User: How can a small helical protein grip a site that mixes greasy side chains with exposed backbone, which needs hydrogen-bond partners once water is displaced? The target is a family S51 peptidase from Thermoclostridium stercorarium, possibly just one domain, and the binder has 94 residues.

Target: MSGLSAGAICWFVFGHSDSDWFINPEQWDYVRAYGLGLIPAAHCPHYNEEGRESFDEMMRNETIPGIALEDRTSLVETDGRYRILNEDRGRKAYLLKVSDNKLIKIELEEGEFVL

Starting binder: SRLDRLARRYAGRFSRLVRQVAEENPNASSLFDYFQKAIRSSRSFEEFVMVVVRFKSVAFNNSSINLSPDFVRRFDSFHREFVEEIREILRASR

The predicted pose of the binder on its target:
Amino acid sequence: MSGLSAGAICWFVFGHSDSDWFINPEQWDYVRAYGLGLIPAAHCPHYNEEGRESFDEMMRNETIPGIALEDRTSLVETDGRYRILNEDRGRKAYLLKVSDNKLIKIELEEGEFVL
Amino acid sequence: SRLDRLARRYAGRFSRLVRQVAEENPNASSLFDYFQKAIRSSRSFEEFVMVVVRFKSVAFNNSSINLSPDFVRRFDSFHREFVEEIREILRASR
């Protein structure tokens, strides 16, 4: 299974969604949108966009990790192992998790990881 | 595909869950009619998944929607079984 970038939030437990913008573009905020939880993490797409840093606050009280993907990065899963596919070397991806009540943000580089 | 067939197998069960919450929330029946139409219109696994997750967000994030304990149990069972079968199909295709 590759190409999880399309409809990306739907595969995760939840995501950081701009769907409120379509209801009220003059006064909106990022909201939590549920997914299937096939990938046991939260997701923030378009992490390079203004306001996406609020995903960090969304993650502060979570027991699952978060995966923040900038544009043109994607998550690839094989046999319970994950890696980042980067189509543009100027873009980054991050793993967010809470440890000892502190949010830890780690840049994900090439190589496999587990959640 | 196997995933498309799986979605078709689960569509009836999901439709009955949507009917149950609609019966439990008569003042929001037009919202749940939308989801019934969306289920019928879905043509692929991916489209069906989008209907399911949108329903989750609307039903579970909206304080105006009453979710009975029976509905929650049935929805959780549907969801868990659906996700597990997806995982099995993906594992078998490797």
């Amino acid at each position: 299974m590759s190409g999880l970038s399309a409809g990306a939030i739907c595969w995760f437990v939840f995501g950081h969604s701009d769907s409120d913008w379509f209801i009220n573009p003059e006064q909106w905020d990022y909201v939590r949108a549920y997914g299937l939880g096939l990938i046991p993490a939260a997701h923030c797409p378009h992490y390079n966009e203004e306001g996406r840093e609020s995903f960090d606050e969304m993650m502060r009280n979570e027991t699952i990790p978060g995966i923040a993907l900038e544009d043109r990065t994607s998550l690839v899963e094989t046999d319970g192992r994950y890696r980042i596919l980067n189509e543009d070397r100027g873009r980054k991806a991050y793993l967010l998790k809470v440890s000892d009540n502190k949010l830890i943000k780690i840049e994900l580089e090439e190589g496999e990881f587990v959640l | 595909s196997r995933l498309d067939r799986l979605a078709r197998r689960y569509a009836g069960r999901f439709s009955r869950l949507v009917r149950q919450v609609a019966e439990e929330n008569p003042n929001a029946s037009s919202l749940f009619d939308y989801f019934q139409k969306a289920i019928r219109s879905s043509r692929s696994f991916e489209e069906f998944v989008m209907v399911v997750v949108r329903f989750k967000s609307v039903a579970f994030n909206n304080s105006s929607i009453n979710l009975s304990p029976d509905f929650v149990r049935r929805f959780d069972s549907f969801h868990r079984e659906f996700v597990e079968e997806i995982r099995e199909i993906l594992r078998a295709s490797r």

Advisor: It has to match both kinds of chemistry. The target presents Cys10 and Trp11 on a helix, Arg32 through Tyr34 on a strand, and Gly35 through Leu38 on a loop. The binder meets them with its third and fourth helices. All structures and binding outcomes here are computed predictions, and none has been measured.

User: Take the starting binder as the baseline. What does the mutation V53T do in the first trial?

Advisor: Predicted affinity is essentially unchanged, so the baseline stays. On the binder's third helix, threonine touches the target's Cys10, Gly35 and Leu36 just as valine does. The two are nearly the same shape, which probably explains the tolerance.

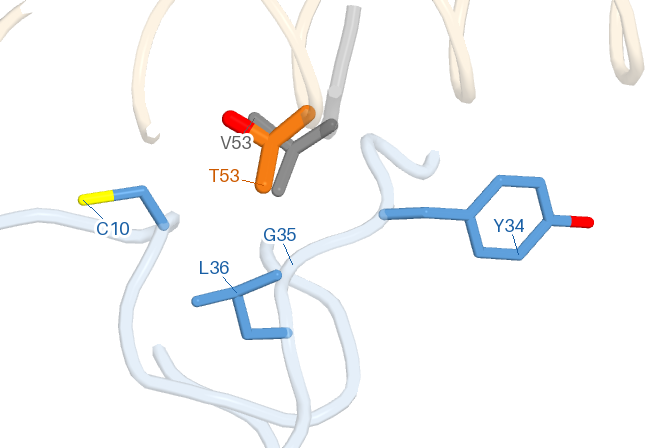
V53T beside the target's Cys10, Tyr34, Gly35 and Leu36, with the old side chain gray, the new one orange and target residues blue. Here and below, any dashes link polar atoms that lie close in one sampled model; only those that persist from model to model count as bonds in the text.

User: What about E46N with V49D?

Advisor: The pair brings a large predicted loss and is dropped. In the baseline, the binder's Glu46 rests against the target's Trp11, while Val49 contacts Cys10, Trp11 and Leu36. The variant has no reliable docked arrangement. Burying aspartate's charge in that greasy patch is a plausible cause, though the two mutations are not separated.

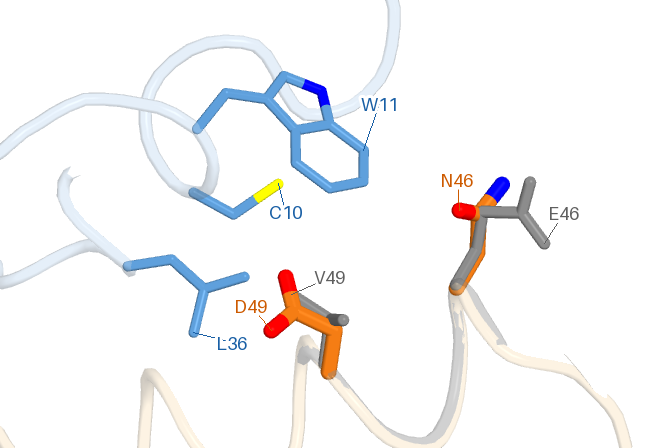
V49D and E46N, laid onto the baseline pose, near the target's Cys10, Trp11 and Leu36.

User: And H79L, on the fourth helix?

Advisor: The calculation is indifferent, and the baseline stands. The binder's His79 touches the target's Leu36 and hydrogen-bonds to its backbone, whereas leucine only grazes it. The binder's Lys56 and Asn61 also lose hydrogen bonds, while its Val83 gains contact with the target's Leu38. Those polar links seem individually dispensable, or else the new packing compensates.

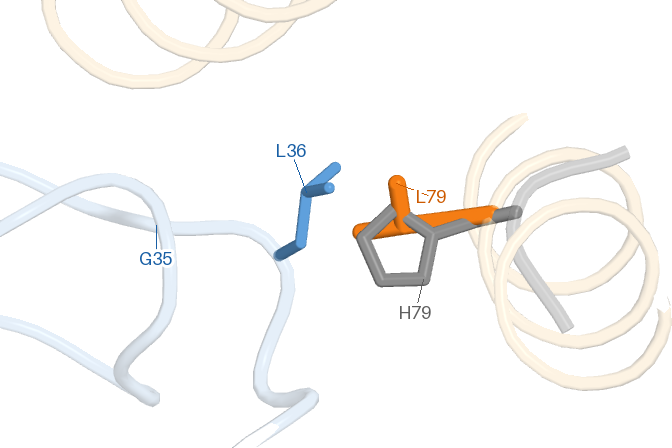
H79L near the target's Gly35 and Leu36.

User: How does V49A with V53Q fare?

Advisor: It is strongly disfavored by the calculation and is not kept. Alanine keeps only the target's Cys10, giving up Trp11 and Leu36, and glutamine trades Cys10 and Leu36 for Ala33. The binder shifts, and its Lys56, Ser57 and Asn61 lose hydrogen bonds. Shrinking one valine while lengthening the other probably spoils their joint fit.

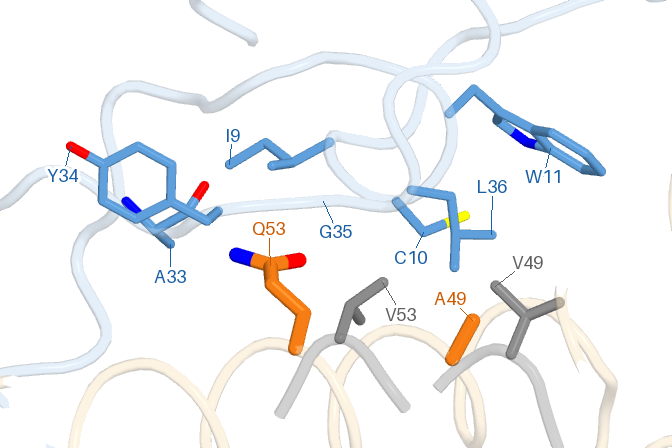
V53Q and V49A among the target's Cys10, Trp11 and Ala33 through Leu36.

User: What happens with F60Y, N61D, I86Q and R87F together?

Advisor: They are expected to reduce affinity sharply, so the baseline remains. Originally the binder's Phe60 and Asn61 meet the target's Tyr34, Ile86 lies against Leu38, and Asn61 and Arg87 hydrogen-bond to target backbone. No dependable pose emerges afterward. Aspartate and phenylalanine side chains cannot donate such bonds, which may matter, but no single mutation can be blamed.

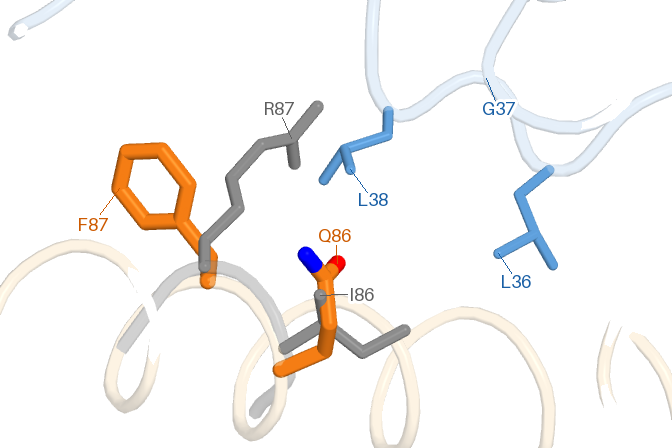
I86Q and R87F, laid onto the baseline pose, near the target's Leu36, Gly37 and Leu38.

User: And K56R, N61V, L90M and R94E?

Advisor: This set gives a large predicted loss and is discarded. The binder's Lys56 and Asn61 normally bond to the backbone of the target's Gly35 and Arg32, Leu90 touches Met1, and Arg94 pairs with Glu77 and Asp79. The variant's placement is too uncertain to read contacts. Valine's lack of a polar group and glutamate's repulsion from the acids are possible contributors.

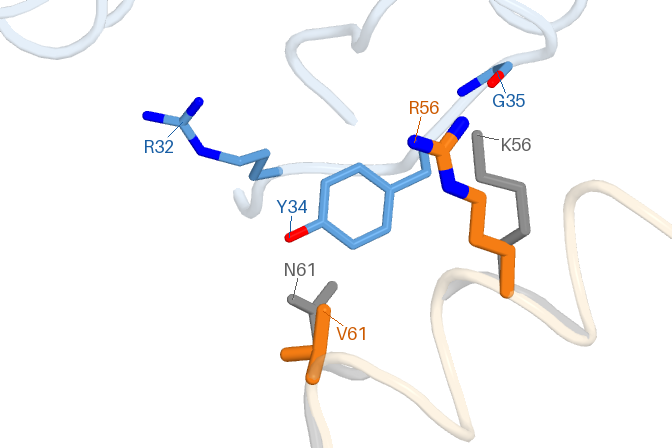
K56R and N61V, laid onto the baseline pose, near the target's Arg32, Tyr34 and Gly35.

User: What does S57T do?

Advisor: It is expected to enhance affinity and becomes the baseline. The binder's Ser57 hydrogen-bonds to the backbone of the target's Tyr34. Threonine preserves that bond and adds contact with Ala33. Its extra methyl group likely fills space beside the strand while the hydroxyl keeps its job.

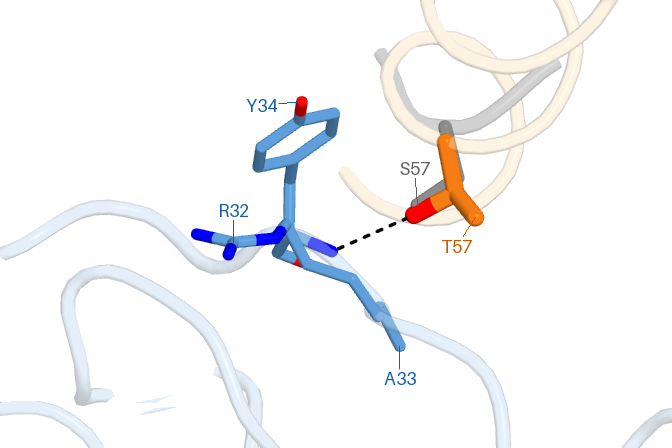
S57T beside the target's Arg32, Ala33 and Tyr34.

User: On that baseline, what about K56V with V83L?

Advisor: The calculation strongly disfavors the pair, and neither is retained. Valine loses lysine's contact with the target's Tyr34 and its bond to Gly35, while leucine at 83 only brushes Leu36. The binder moves and picks up contacts elsewhere, but its Val53 leaves the target's Gly35 and Leu36, and Thr57 loses its backbone bond. The new contacts apparently cannot replace these.

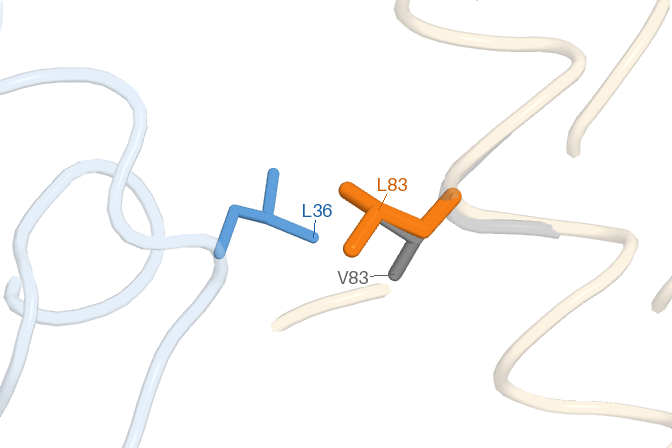
V83L near the target's Leu36, with the old binder laid onto the new pose.

User: How about E46L with H79V?

Advisor: This is a predicted gain, and both mutations join the baseline. The binder's Glu46, by now without a stable contact, becomes a leucine lying against the target's Trp11. Valine at 79 touches Leu36 less than histidine does. The binder's Phe60 regains the target's Tyr34, while Lys56 and Asn61 lose hydrogen bonds. Covering tryptophan's ring with leucine is an appealing explanation, but this trial does not isolate it.

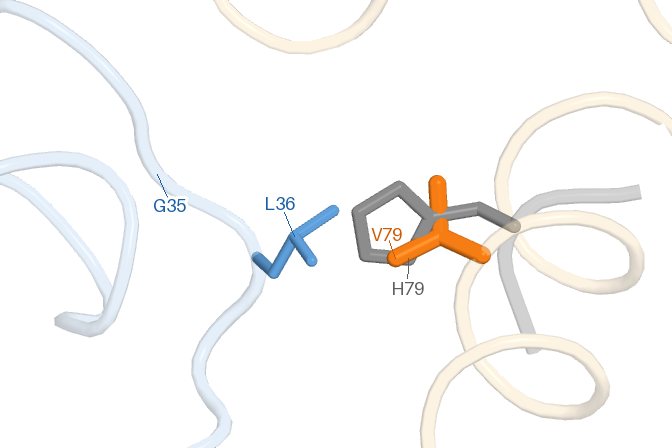
H79V near the target's Gly35 and Leu36.

User: What does S30R do on the second helix?

Advisor: It is neutral in the calculation and is left out. Neither serine nor arginine holds a contact with the target. The binder's Arg94 loses its salt bridge to the target's Glu77, hinting that this pairing contributes little.

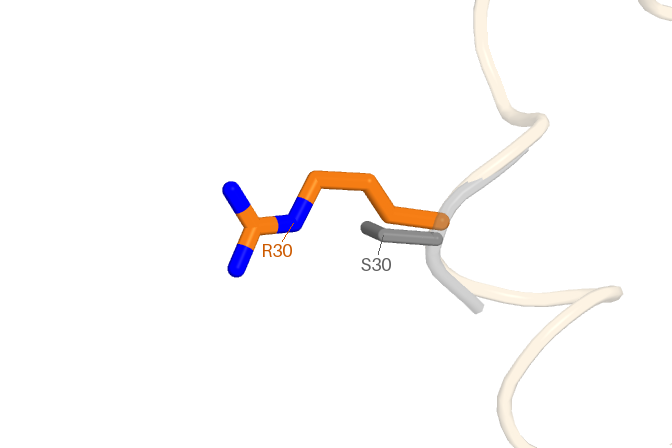
S30R, with no target residue close enough to be drawn.

User: And F45S, M50L, V52A and F60Y?

Advisor: Expected affinity stays about level, as does the baseline. Serine gives up phenylalanine's contact with the target's Trp11, and alanine loses a faint touch on Leu36. Leucine still meets Cys10, and tyrosine still meets Tyr34. The binder's Val53 and Val79 add contacts with the target's Tyr34 and Leu36 respectively, perhaps offsetting what is lost.

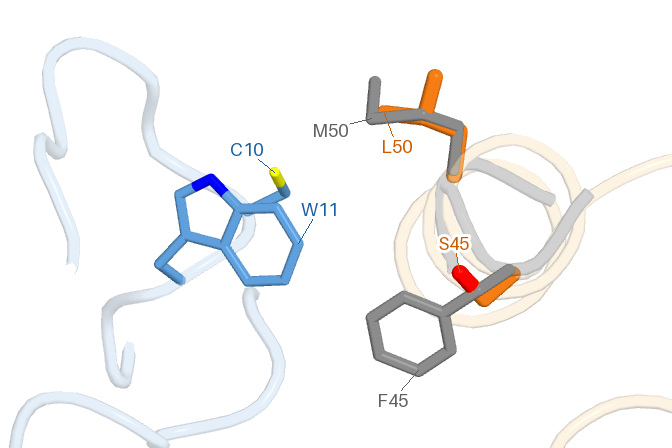
M50L and F45S near the target's Cys10 and Trp11.

User: What about M50Y alone?

Advisor: There is no clear predicted change, so methionine stays. Both side chains lie against the target's Cys10, and the ring finds no additional partner. This binder position seems to accept varied shapes.

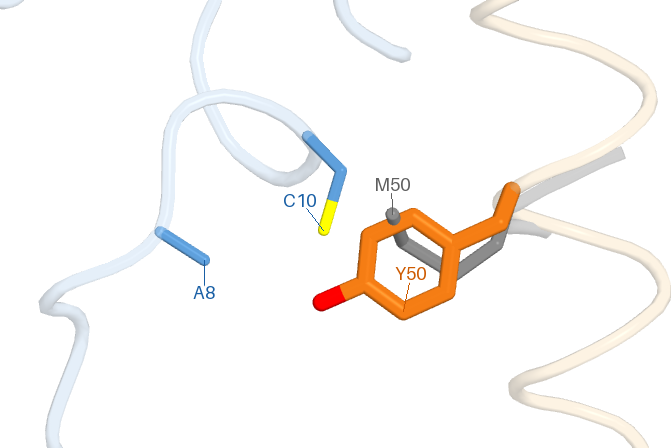
M50Y near the target's Ala8 and Cys10.

User: How do F45Y, V53I, F60I and R94M fare together?

Advisor: They are expected to reduce affinity greatly and are set aside. In the baseline, the binder's Phe45 meets the target's Trp11, Val53 meets Cys10, Gly35 and Leu36, Phe60 meets Tyr34, and Arg94 pairs with the two acids. The variant yields no trustworthy pose, so contacts cannot identify the cause.

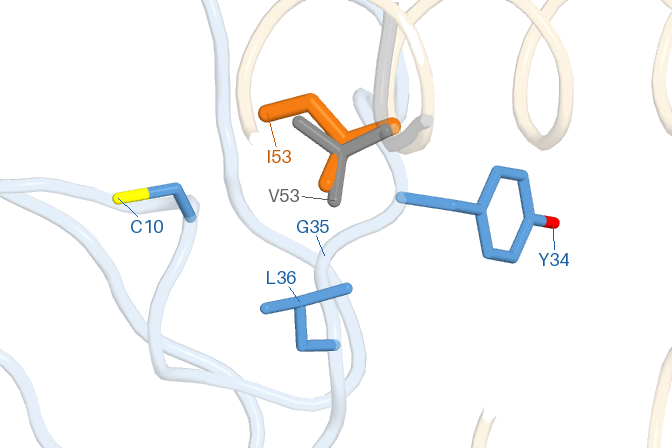
V53I near the target's Cys10, Tyr34, Gly35 and Leu36.

User: And V53I by itself?

Advisor: It produces a large predicted loss, and valine stays. Isoleucine touches the same target residues, Cys10, Gly35 and Leu36, so the contacts alone do not explain this. Since threonine is tolerated, I infer that space is tight and one extra carbon is too much. That could also account for the preceding trial.

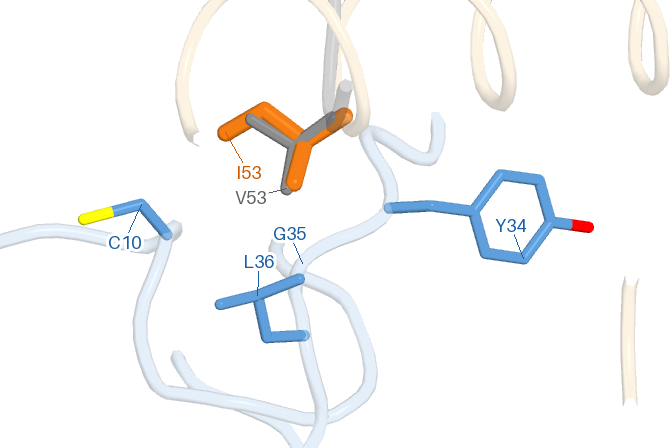
V53I on its own, beside the target's Cys10, Tyr34, Gly35 and Leu36.

User: What about V53T, R54H, F60R and R94Q?

Advisor: The combination is favored by the calculation and becomes the baseline. Threonine keeps valine's contacts, and arginine replaces phenylalanine against the target's Tyr34, where its flat, charged tip could suit the ring. Position 54 has no lasting contact either way, and glutamine at 94 abandons the salt bridges. The binder's Lys56 recovers its bond to the target's Gly35 backbone. No one mutation earns the credit, and V53T alone is neutral on the starting binder.

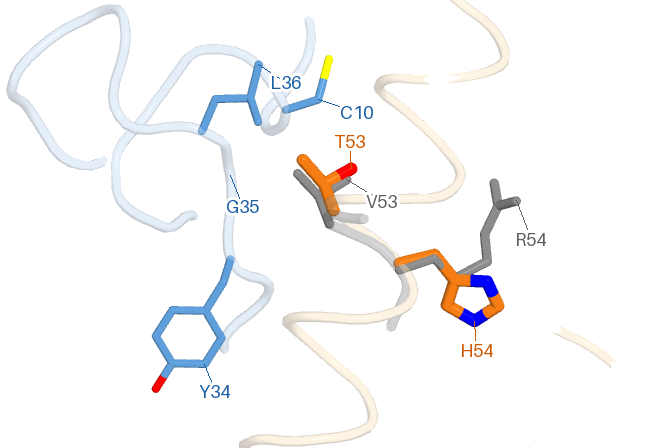
V53T and R54H near the target's Cys10, Tyr34, Gly35 and Leu36.

User: What happens with Q20L and V49A?

Advisor: The pair is disfavored by the calculation and is not adopted. Position 20, on the binder's first helix, stays out of contact. Val49 reaches the target's Cys10, Trp11 and Leu36, but alanine only skims Leu36. That lost packing is the likelier cause, although an indirect effect of Q20L remains possible.

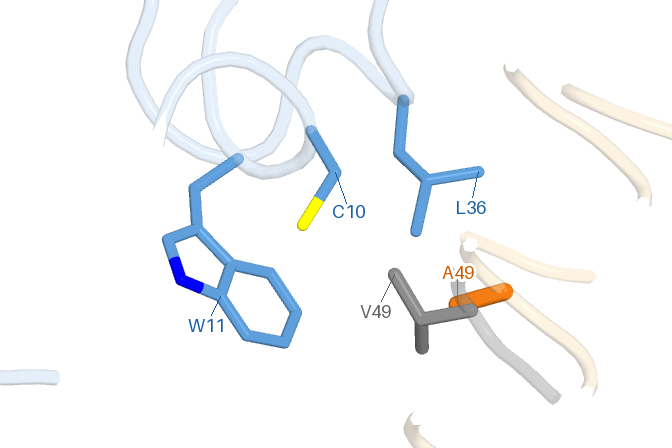
V49A near the target's Cys10, Trp11 and Leu36.

User: And R8A with E23R?

Advisor: Predicted affinity hardly moves, and the baseline is unchanged. Both positions are on the binder's first helix and make no persistent target contact before or after, which probably explains why altering their charges matters so little.

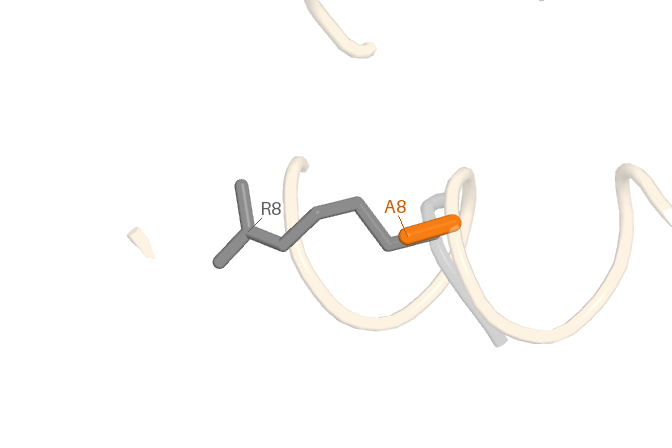
R8A, with no target residue near enough to be drawn.

User: Which design comes out best overall?

Advisor: The one carrying E46L, V53T, R54H, S57T, F60R, H79V and R94Q. It shows a large predicted gain over the start, with a confidently modelled interface.

Its sequence: SRLDRLARRYAGRFSRLVRQVAEENPNASSLFDYFQKAIRSSRSFLEFVMVVTHFKTVARNNSSINLSPDFVRRFDSFVREFVEEIREILRASQ

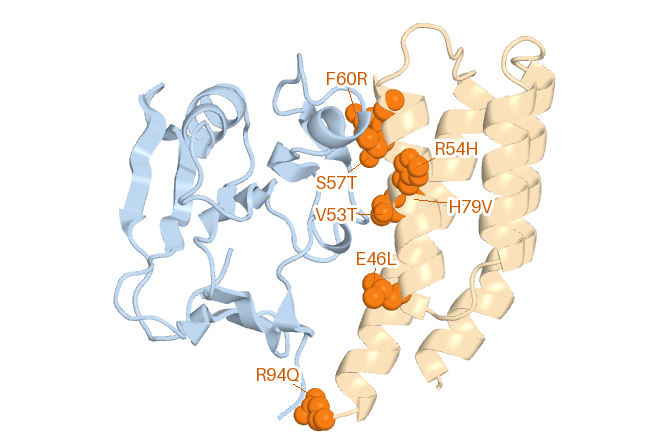
The whole final complex, with the target pale blue, the binder pale orange and side chains that differ from the start as orange spheres.

User: So what does this target want from a binder?

Advisor: The predictions favor a close-fitting third helix. Binder position 49 suits valine against the target's Cys10, Trp11 and Leu36, while 53 suits the compact valine or threonine. Threonine at 57, combining a backbone hydrogen bond with packing on the target's Ala33, is the only improvement isolated to one mutation. Leucine at 46 against the target's Trp11 and arginine at 60 against Tyr34 are favored within combinations.

The best model also keeps Lys56, Asn61 and Arg87 as binder partners for exposed target backbone, with Phe82, Val83 and Ile86 covering the target's Leu36 and Leu38, though none is tested alone. Binder positions 50 and 79 look permissive, and the salt bridges from 94 appear unnecessary. The calculations argue against larger side chains at 53 and, less directly, against shrinking or charging 49 or stripping the backbone-bonding side chains from 56, 61 and 87.